The target was beta-microseminoprotein from Sus scrofa.

Target sequence: QCYFIPNQSLKPNECQDLKGVSHPLNSVWKTKDCEECTCGQNAISCCNTAAIPTGYDTNKCQKILNKKTCTYTVVEKKDPGKTCDVTGWVL

Starting minibinder sequence: SLKKFIEEEAEKFFEEAKSAKNLKELRKLRMKLFKKIVLEYLKEDPNEKLTGYLGVLVSKGFPDAELTLTIKINGEEILRATRKVRRKRQ

A model of the two together, with the target as the first chain:
């Protein structure tokens, strides 16, 4: 999934993100929530970097996000060493 | 209109999605579509206070998937479209 928000910076060649950090025009950065963001002229645009599993048995399985690699795995709740089949994702 | 632009670019996205080999390629196509919409919308509303959302749900597996594309501007749903992008023969 992707979203855009208005650029709040008063300067023409930069964006200011929600934490007040300035980013150059056309720069790309990654948030700690595994989003990849870009600075456009009028807006900051962000997308998730990992497909989010949705099509699996939620009674037997759980999704796990590895924030270091920004990847999801879907594993059995009783035995996290075993993976589950996934047939749906939010991109 | 912006709605017509979004609808036309969404159909291009669905056509290109037929050739995607994996979810990573689909996410690149999603990014391409998203960037086009951002640029077109901001040209029409220069006040910079608007927000937007684009989501792609893949269901029924991959590569023989059903894709649901949802686009919202300021919380209003502009488009929700579902297409089958790759099918096995009968």
């Amino acid at each position: 999934q992707c979203y855009f928000i208005p650029n709040q910076s008063l300067k023409p060649n930069e964006c200011q993100d929600l934490k007040g950090v300035s980013h150059p025009l056309n720069s790309v950065w990654k948030t700690k929530d595994c989003e990849e963001c870009t600075c456009g002229q009028n807006a900051i645009s962000c997308c998730n970097t990992a497909a989010i599993p949705t099509g699996y048995d939620t009674n037997k399985c759980q999704k796990i996000l590895n924030k270091k690699t920004c990847t999801y795995t879907v594993v059995e709740k009783k035995d996290p060493g075993k993976t589950c089949d996934v047939t749906g994702w939010v991109l | 209109s912006l709605k017509k632009f979004i609808e036309e670019e969404a159909e291009k996205f669905f056509e290109e999605a037929k050739s995607a080999k994996n979810l990573k390629e689909l996410r690149k196509l999603r990014m391409k579509l998203f960037k086009k919409i951002v640029l077109e919308y901001l040209k029409e509303d220069p006040n910079e206070k608007l927000t937007g959302y684009l989501g792609v749900l893949v269901s029924k597996g991959f590569p023989d998937a059903e894709l649901t594309l949802t686009i919202k501007i300021n919380g209003e749903e502009i488009l929700r479209a579902t297409r089958k992008v790759r099918r096995k023969r009968q």

Every structure and binding outcome described here was predicted by computation, and none was measured.

The first mutant, E48H/G52I, changed the binder's loop residue Glu48, which had no lasting target contact, and strand residue Gly52, whose backbone hydrogen-bonded to that of target Phe4. The complex was predicted to be about as tight as that of the parent, here the starting design, which was retained. His48 met target Asn42, and Ile52 added side-chain contact with Phe4. Losses elsewhere may have offset these gains.

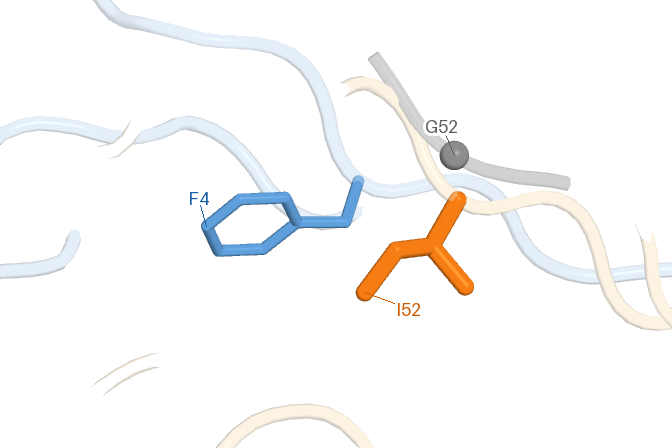
G52I beside target Phe4, with the old side chain in gray, the new one in orange and the target in blue. Dashes in these pictures mark polar contacts in a single prediction; the text follows the consensus of the predictions, so the two can differ.

F34M/G52Y changed Gly52 together with Phe34, which lay in the binder's second helix against target Cys2, Tyr3, Phe4, Ser45 and Cys47. Where these changes were made, predicted affinity fell sharply. The binder shifted, both new side chains contacted only Cys2, and the backbone bond to Phe4 disappeared. Reduced packing and broken strand pairing probably contributed, although neither change was tested alone.

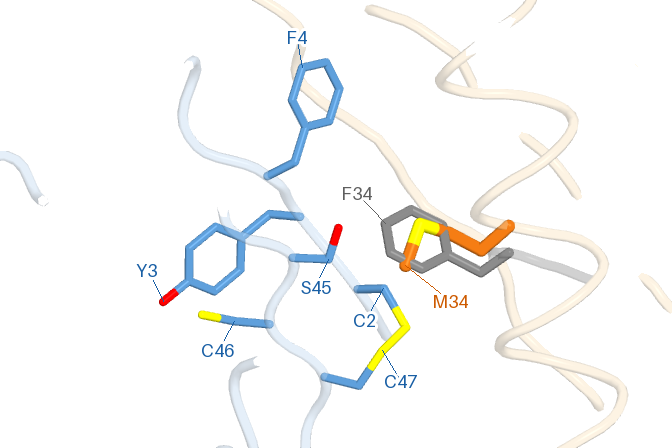
F34M with target Cys2, Tyr3, Phe4, Ser45, Cys46 and Cys47.

V58P/S59P altered the binder's first strand, where Val58 paired with the backbone of target Trp89 and touched Leu91, and Ser59 grazed target Thr87 and Gly88. In this mutant, modelled recognition was poorer than in the parent. The binder moved, and Pro58 contacted target Ala51, Trp89, Val90 and Leu91 without the backbone bond. Proline lacks an amide hydrogen and probably suited this paired strand poorly.

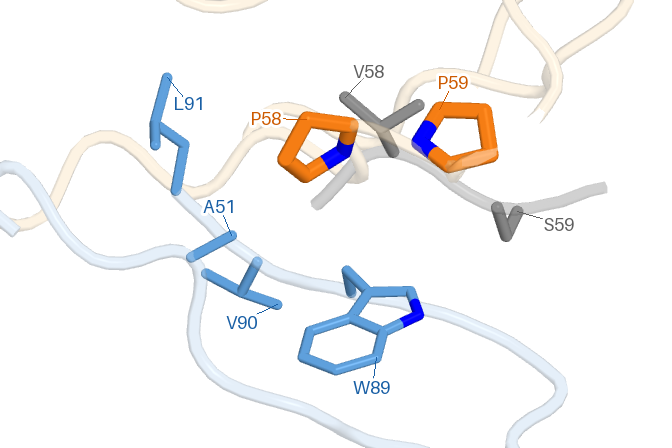
V58P/S59P, with the old binder overlaid on the new pose, beside target Ala51, Trp89, Val90 and Leu91.

L23I/L26T replaced two second-helix leucines that rested against target Leu91. The mutant was predicted to bind less tightly than the parent. Both new residues still reached Leu91, and Ile23 also met target Trp89, but binder Arg30 lost its hydrogen bond to the Leu91 backbone. Beta-branched residues may have suited the helix less well, and threonine offers less nonpolar surface.

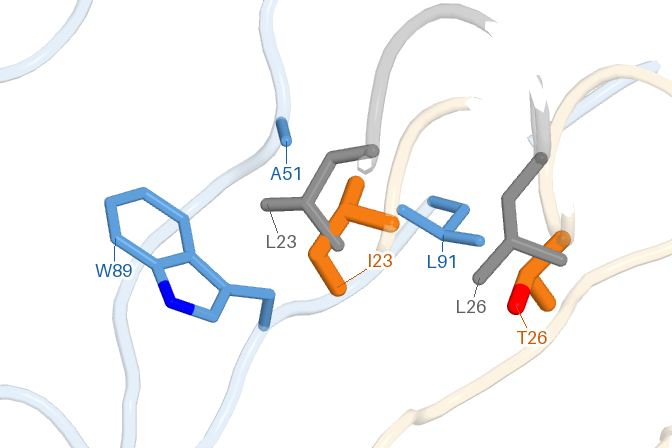
L23I/L26T with target Ala51, Trp89 and Leu91.

Y53S removed a first-strand tyrosine that touched and hydrogen-bonded to target Gln1. With this change, predicted affinity was essentially preserved, and the parent was kept. Ser53 contacted target Tyr3 instead, suggesting that the Gln1 interaction was dispensable.

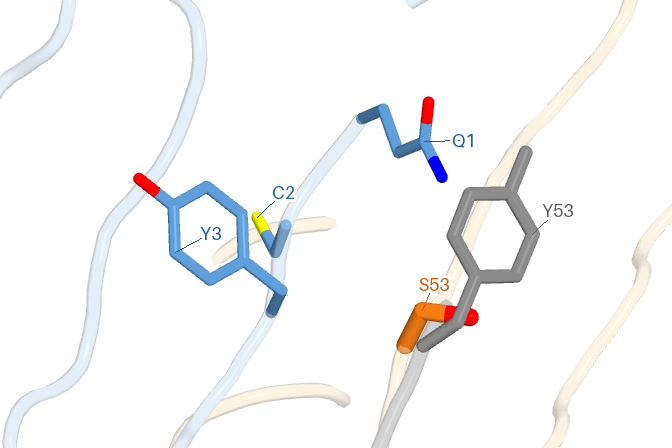
Y53S with target Gln1, Cys2 and Tyr3.

L50G removed a loop side chain that only brushed target Phe4, Ile5 and Pro6. Predicted recognition improved, and this mutant became the parent. Gly50 remained peripheral, while the backbone of binder Pro46 gained a hydrogen bond to target Asn42. Glycine's conformational freedom may have let the loop settle more favorably.

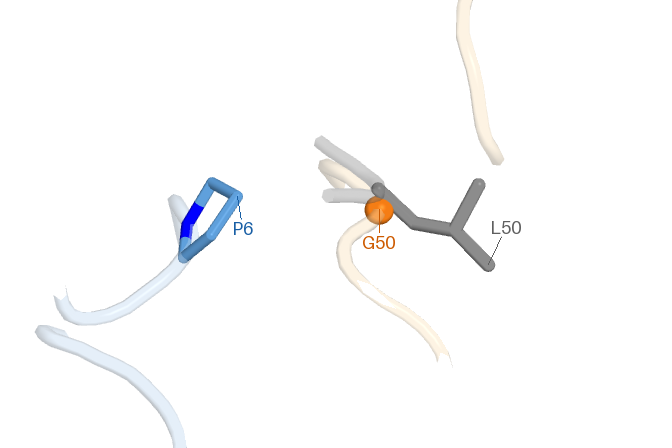
L50G with target Pro6.

R30Q/L42F changed the second helix, where Arg30 touched target Cys2 and Leu91 and hydrogen-bonded to Asn48 and the Leu91 backbone, and Leu42 touched target Asn42. The computed complex was tighter than the parent's, and both changes were carried forward. Gln30 kept the Cys2 and Leu91 contacts, while binder Arg27 took up bonds to the Asn48 and Leu91 backbones. Phe42 reached target Phe4, Asn42 and Ala43. Broader aromatic packing or the rearranged hydrogen bonds could have helped, but their effects were not separated.

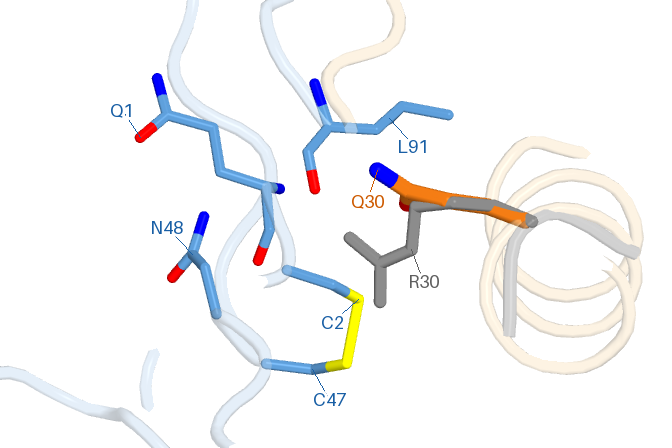
R30Q with target Gln1, Cys2, Cys47, Asn48 and Leu91.

F34L/L54I changed Phe34, which covered target Cys2, Tyr3, Phe4, Ser45 and Cys47, and strand residue Leu54, which paired with the Cys2 backbone. With both changes made, predicted affinity climbed slightly, making this mutant the parent. Leu34 retained Tyr3, Phe4 and Ser45, and Ile54 kept the pairing. An aromatic ring thus appeared unnecessary at binder position 34, although the contacts did not explain the gain.

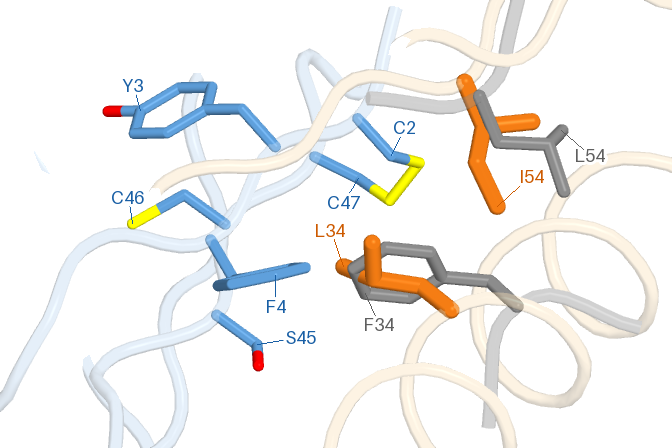
F34L/L54I with target Cys2, Tyr3, Phe4, Ser45, Cys46 and Cys47.

K35H replaced a second-helix lysine that skimmed target Thr38. Modelled recognition roughly equalled that of the parent, which was retained. His35 made only glancing contact with target Ser45, consistent with a position at the rim of the interface.

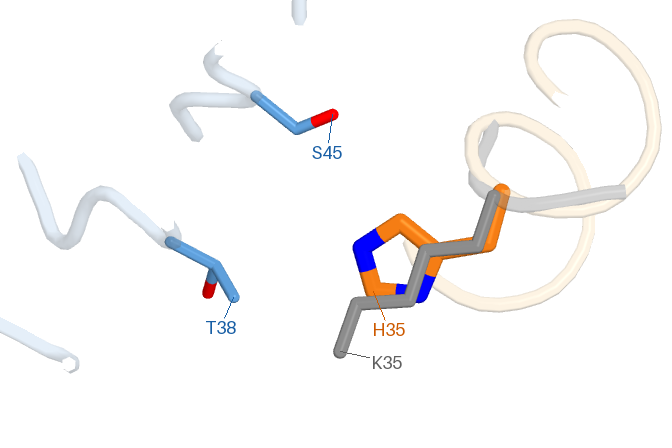
K35H with target Thr38 and Ser45.

G61S changed a loop glycine whose backbone hydrogen-bonded to that of target Thr87. The mutant was predicted to bind less tightly than the parent. Ser61 had no persistent target contact, and binder Leu23 and Val56 lost their packing against target Trp89 and Leu91, respectively. Serine may have shifted the loop and loosened nearby packing.

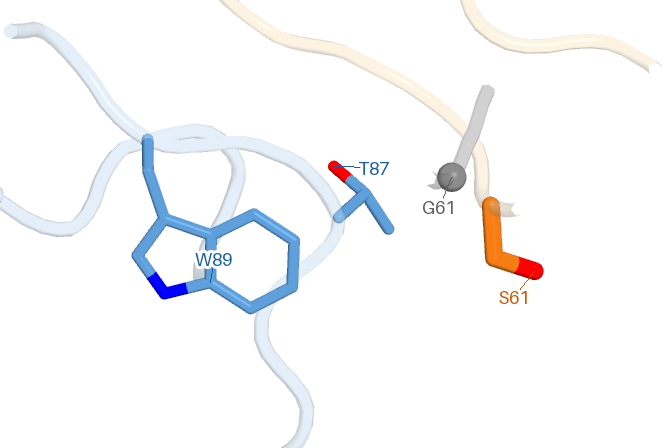
G61S with target Thr87 and Trp89.

V56I/G61N changed the same glycine along with strand residue Val56, which met target Leu91 through both packing and backbone pairing. Here predicted affinity was largely preserved, and the parent stayed. Ile56 kept only the backbone bond, and Asn61 let go of target Thr87, so losing that bond was not always costly. New contacts from the second helix to target Cys2, Ala43 and Ser45 may have compensated.

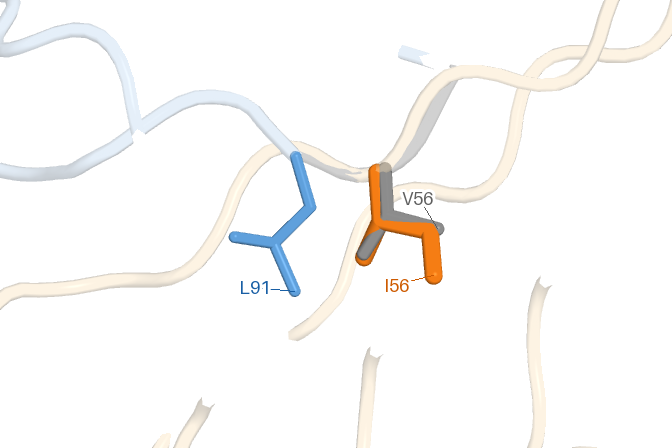
V56I with target Leu91.

I54L/S59G restored leucine where Ile54 paired with target Cys2 and removed the Ser59 side chain, which lay loosely beside target Thr87 and Gly88. Computed recognition was comparable to the parent's, and neither change was kept. The pairing persisted and Gly59 stayed marginal, suggesting that neither position depended much on these side chains.

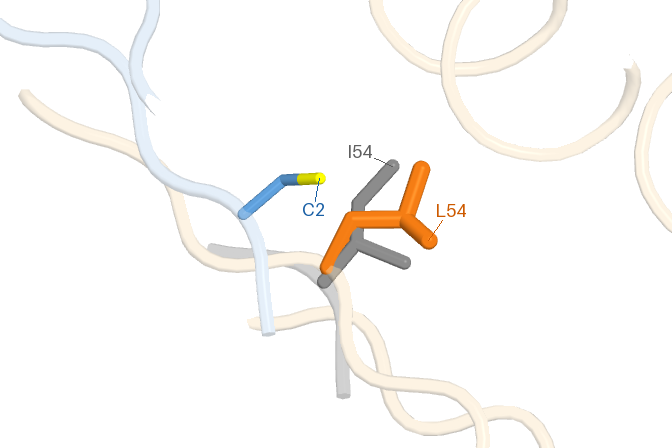
I54L with target Cys2.

T51K replaced a loop threonine lying against target Ile5. The predicted complex was about as tight as before, leaving the parent in place. Lys51 still touched Ile5, plausibly through its aliphatic stem, with the charge free to face solvent.

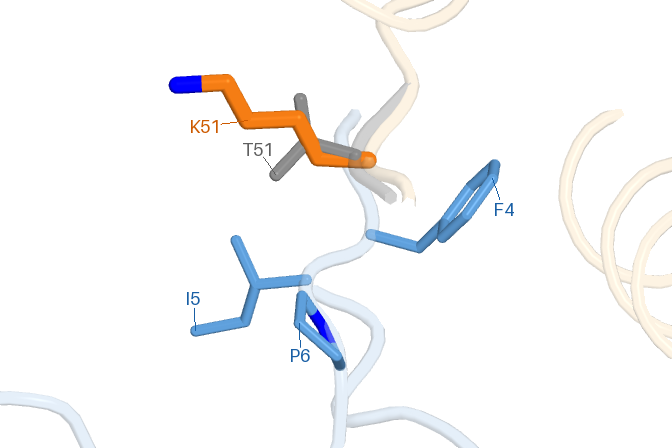
T51K with target Phe4, Ile5 and Pro6.

K35E/Y41H altered the second helix at Lys35, which grazed target Thr38, and Tyr41, which leaned on target Phe4. With these changes, expected affinity held roughly steady, and the parent was kept. Glu35 made no lasting target contact, while His41 still met Phe4, suggesting that a smaller ring could serve there.

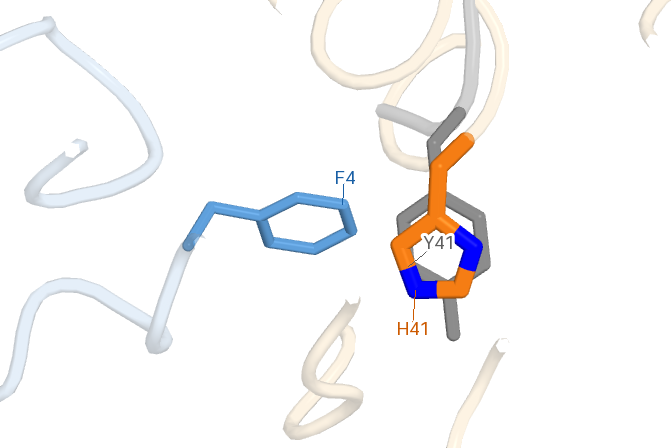
Y41H with target Phe4.

I54M/L57W changed the first strand at Ile54, paired with target Cys2, and Leu57, in faint contact with target Thr54, Trp89 and Val90. Predicted recognition approximately matched that of the parent, which remained in use. Met54 kept the backbone bond and Trp57 lay against Val90, but binder Leu34 traded target Tyr3, Phe4 and Ser45 for Cys2, perhaps cancelling any benefit.

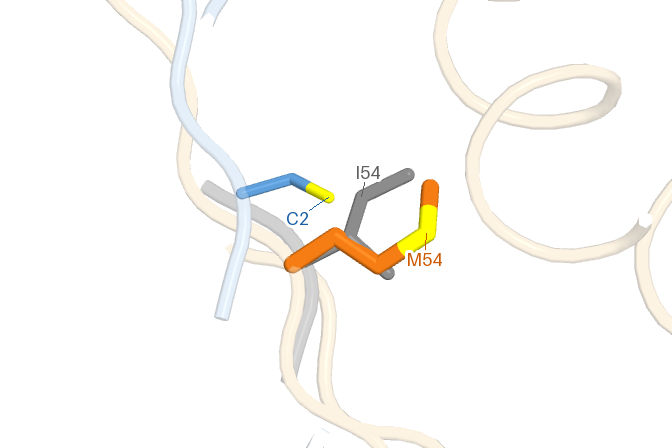
I54M with target Cys2.

T51M/G52M replaced Thr51, which touched target Ile5, and Gly52, which paired with target Phe4. The mutant was predicted to bind far less tightly than the parent. Both interactions survived, and Met52 added packing against Phe4, while binder Ile73 lost Phe4 and Leu34 lost target Ser45. Crowding was possible, but Ile52 had made similar contacts without penalty in E48H/G52I, so the contacts did not explain the size of the loss.

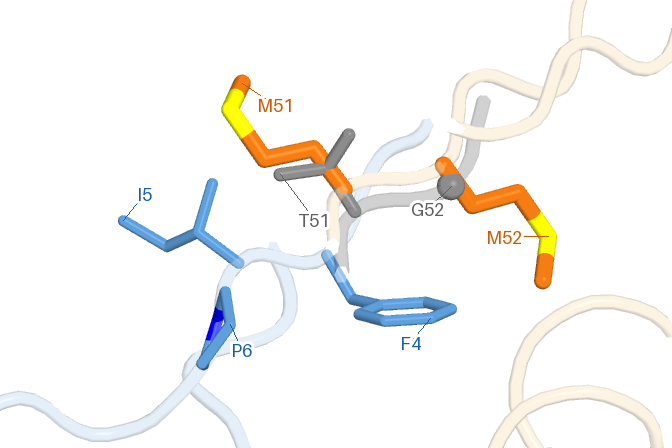
T51M/G52M with target Phe4, Ile5 and Pro6.

F42N/S59T changed Phe42, which spanned target Phe4, Asn42 and Ala43, and Ser59, which brushed target Thr87 and Gly88. Where these changes were made, predicted affinity slipped slightly. The binder's new asparagine reached only target Asn42, while Thr59 remained peripheral. Lost aromatic packing was a plausible cause, although it was not isolated.

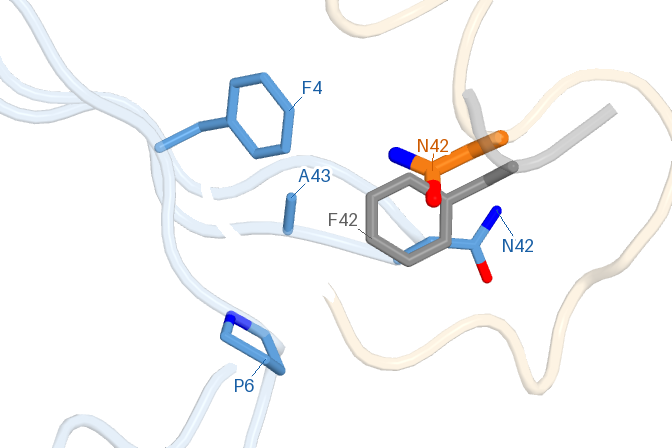
F42N with target Phe4, Pro6, Asn42 and Ala43.

E15K reversed the charge of a first-helix residue with no stable target contact. Modelled recognition was about equal to the parent's, and the change was not kept. Lys15 also stayed clear of the target, which probably accounted for the result.

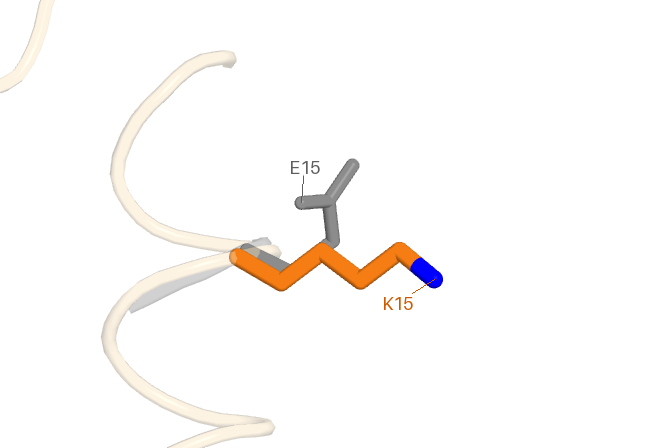
E15K, with no target residue near enough to be drawn.

I54A/L57F changed Ile54, the backbone partner of target Cys2, and Leu57, which skimmed target Thr54, Trp89 and Val90. The complex was predicted to be about as tight as that of the parent, which was retained. Ala54 preserved the pairing, suggesting that the backbone mattered most there. Phe57 contacted target Gly88 and Trp89, perhaps balancing the loss of binder Val58's packing against Trp89 and Gly61's bond to target Thr87.

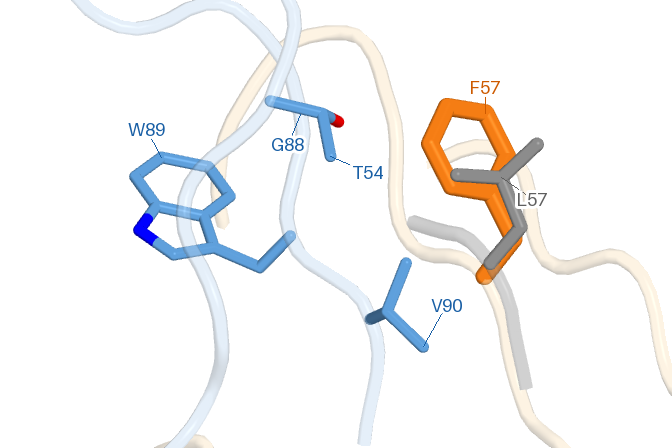
L57F with target Thr54, Gly88, Trp89 and Val90.

The best design overall carried R30Q/F34L/L42F/L50G/L54I. Its interface was modelled with confidence, and its predicted binding was far better than that of the starting design.

Final sequence: SLKKFIEEEAEKFFEEAKSAKNLKELRKLQMKLLKKIVLEYFKEDPNEKGTGYIGVLVSKGFPDAELTLTIKINGEEILRATRKVRRKRQ

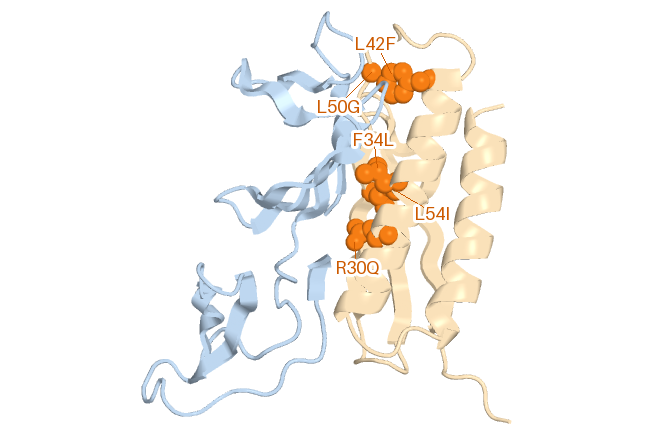
The final complex, with the target in pale blue, the binder in pale orange and side chains that differ from the start as orange spheres.

Taken together, the predictions favored a binder whose first strand paired with both ends of the target chain: binder positions 52 and 54 with target Phe4 and Cys2, and positions 56 and 58 with Leu91 and Trp89. The following loop extended this pairing to target Thr87. Position 54 accepted nonpolar side chains of varied size, and positions 53 and 57 were also tolerant, as were 15 and 35 in the helices.

The second helix supplied most of the packing. The favored arrangement placed binder Leu23 and Leu26 against target Leu91, Gln30 beside target Cys2 and Leu91, and Arg27 within hydrogen-bonding reach of the target Asn48 backbone. Aliphatic residues at binder positions 34 and 38 and rings at 41 and 42 surrounded target Phe4, with glycine preferred to leucine at 50 in the adjoining loop.

The predictions disfavored paired prolines at binder positions 58 and 59, L23I/L26T, serine at 61 and, mildly, F42N/S59T. Glycine was the safest choice at 52: isoleucine was tolerated in one combination, but the two largest losses came from double mutants with tyrosine or methionine there.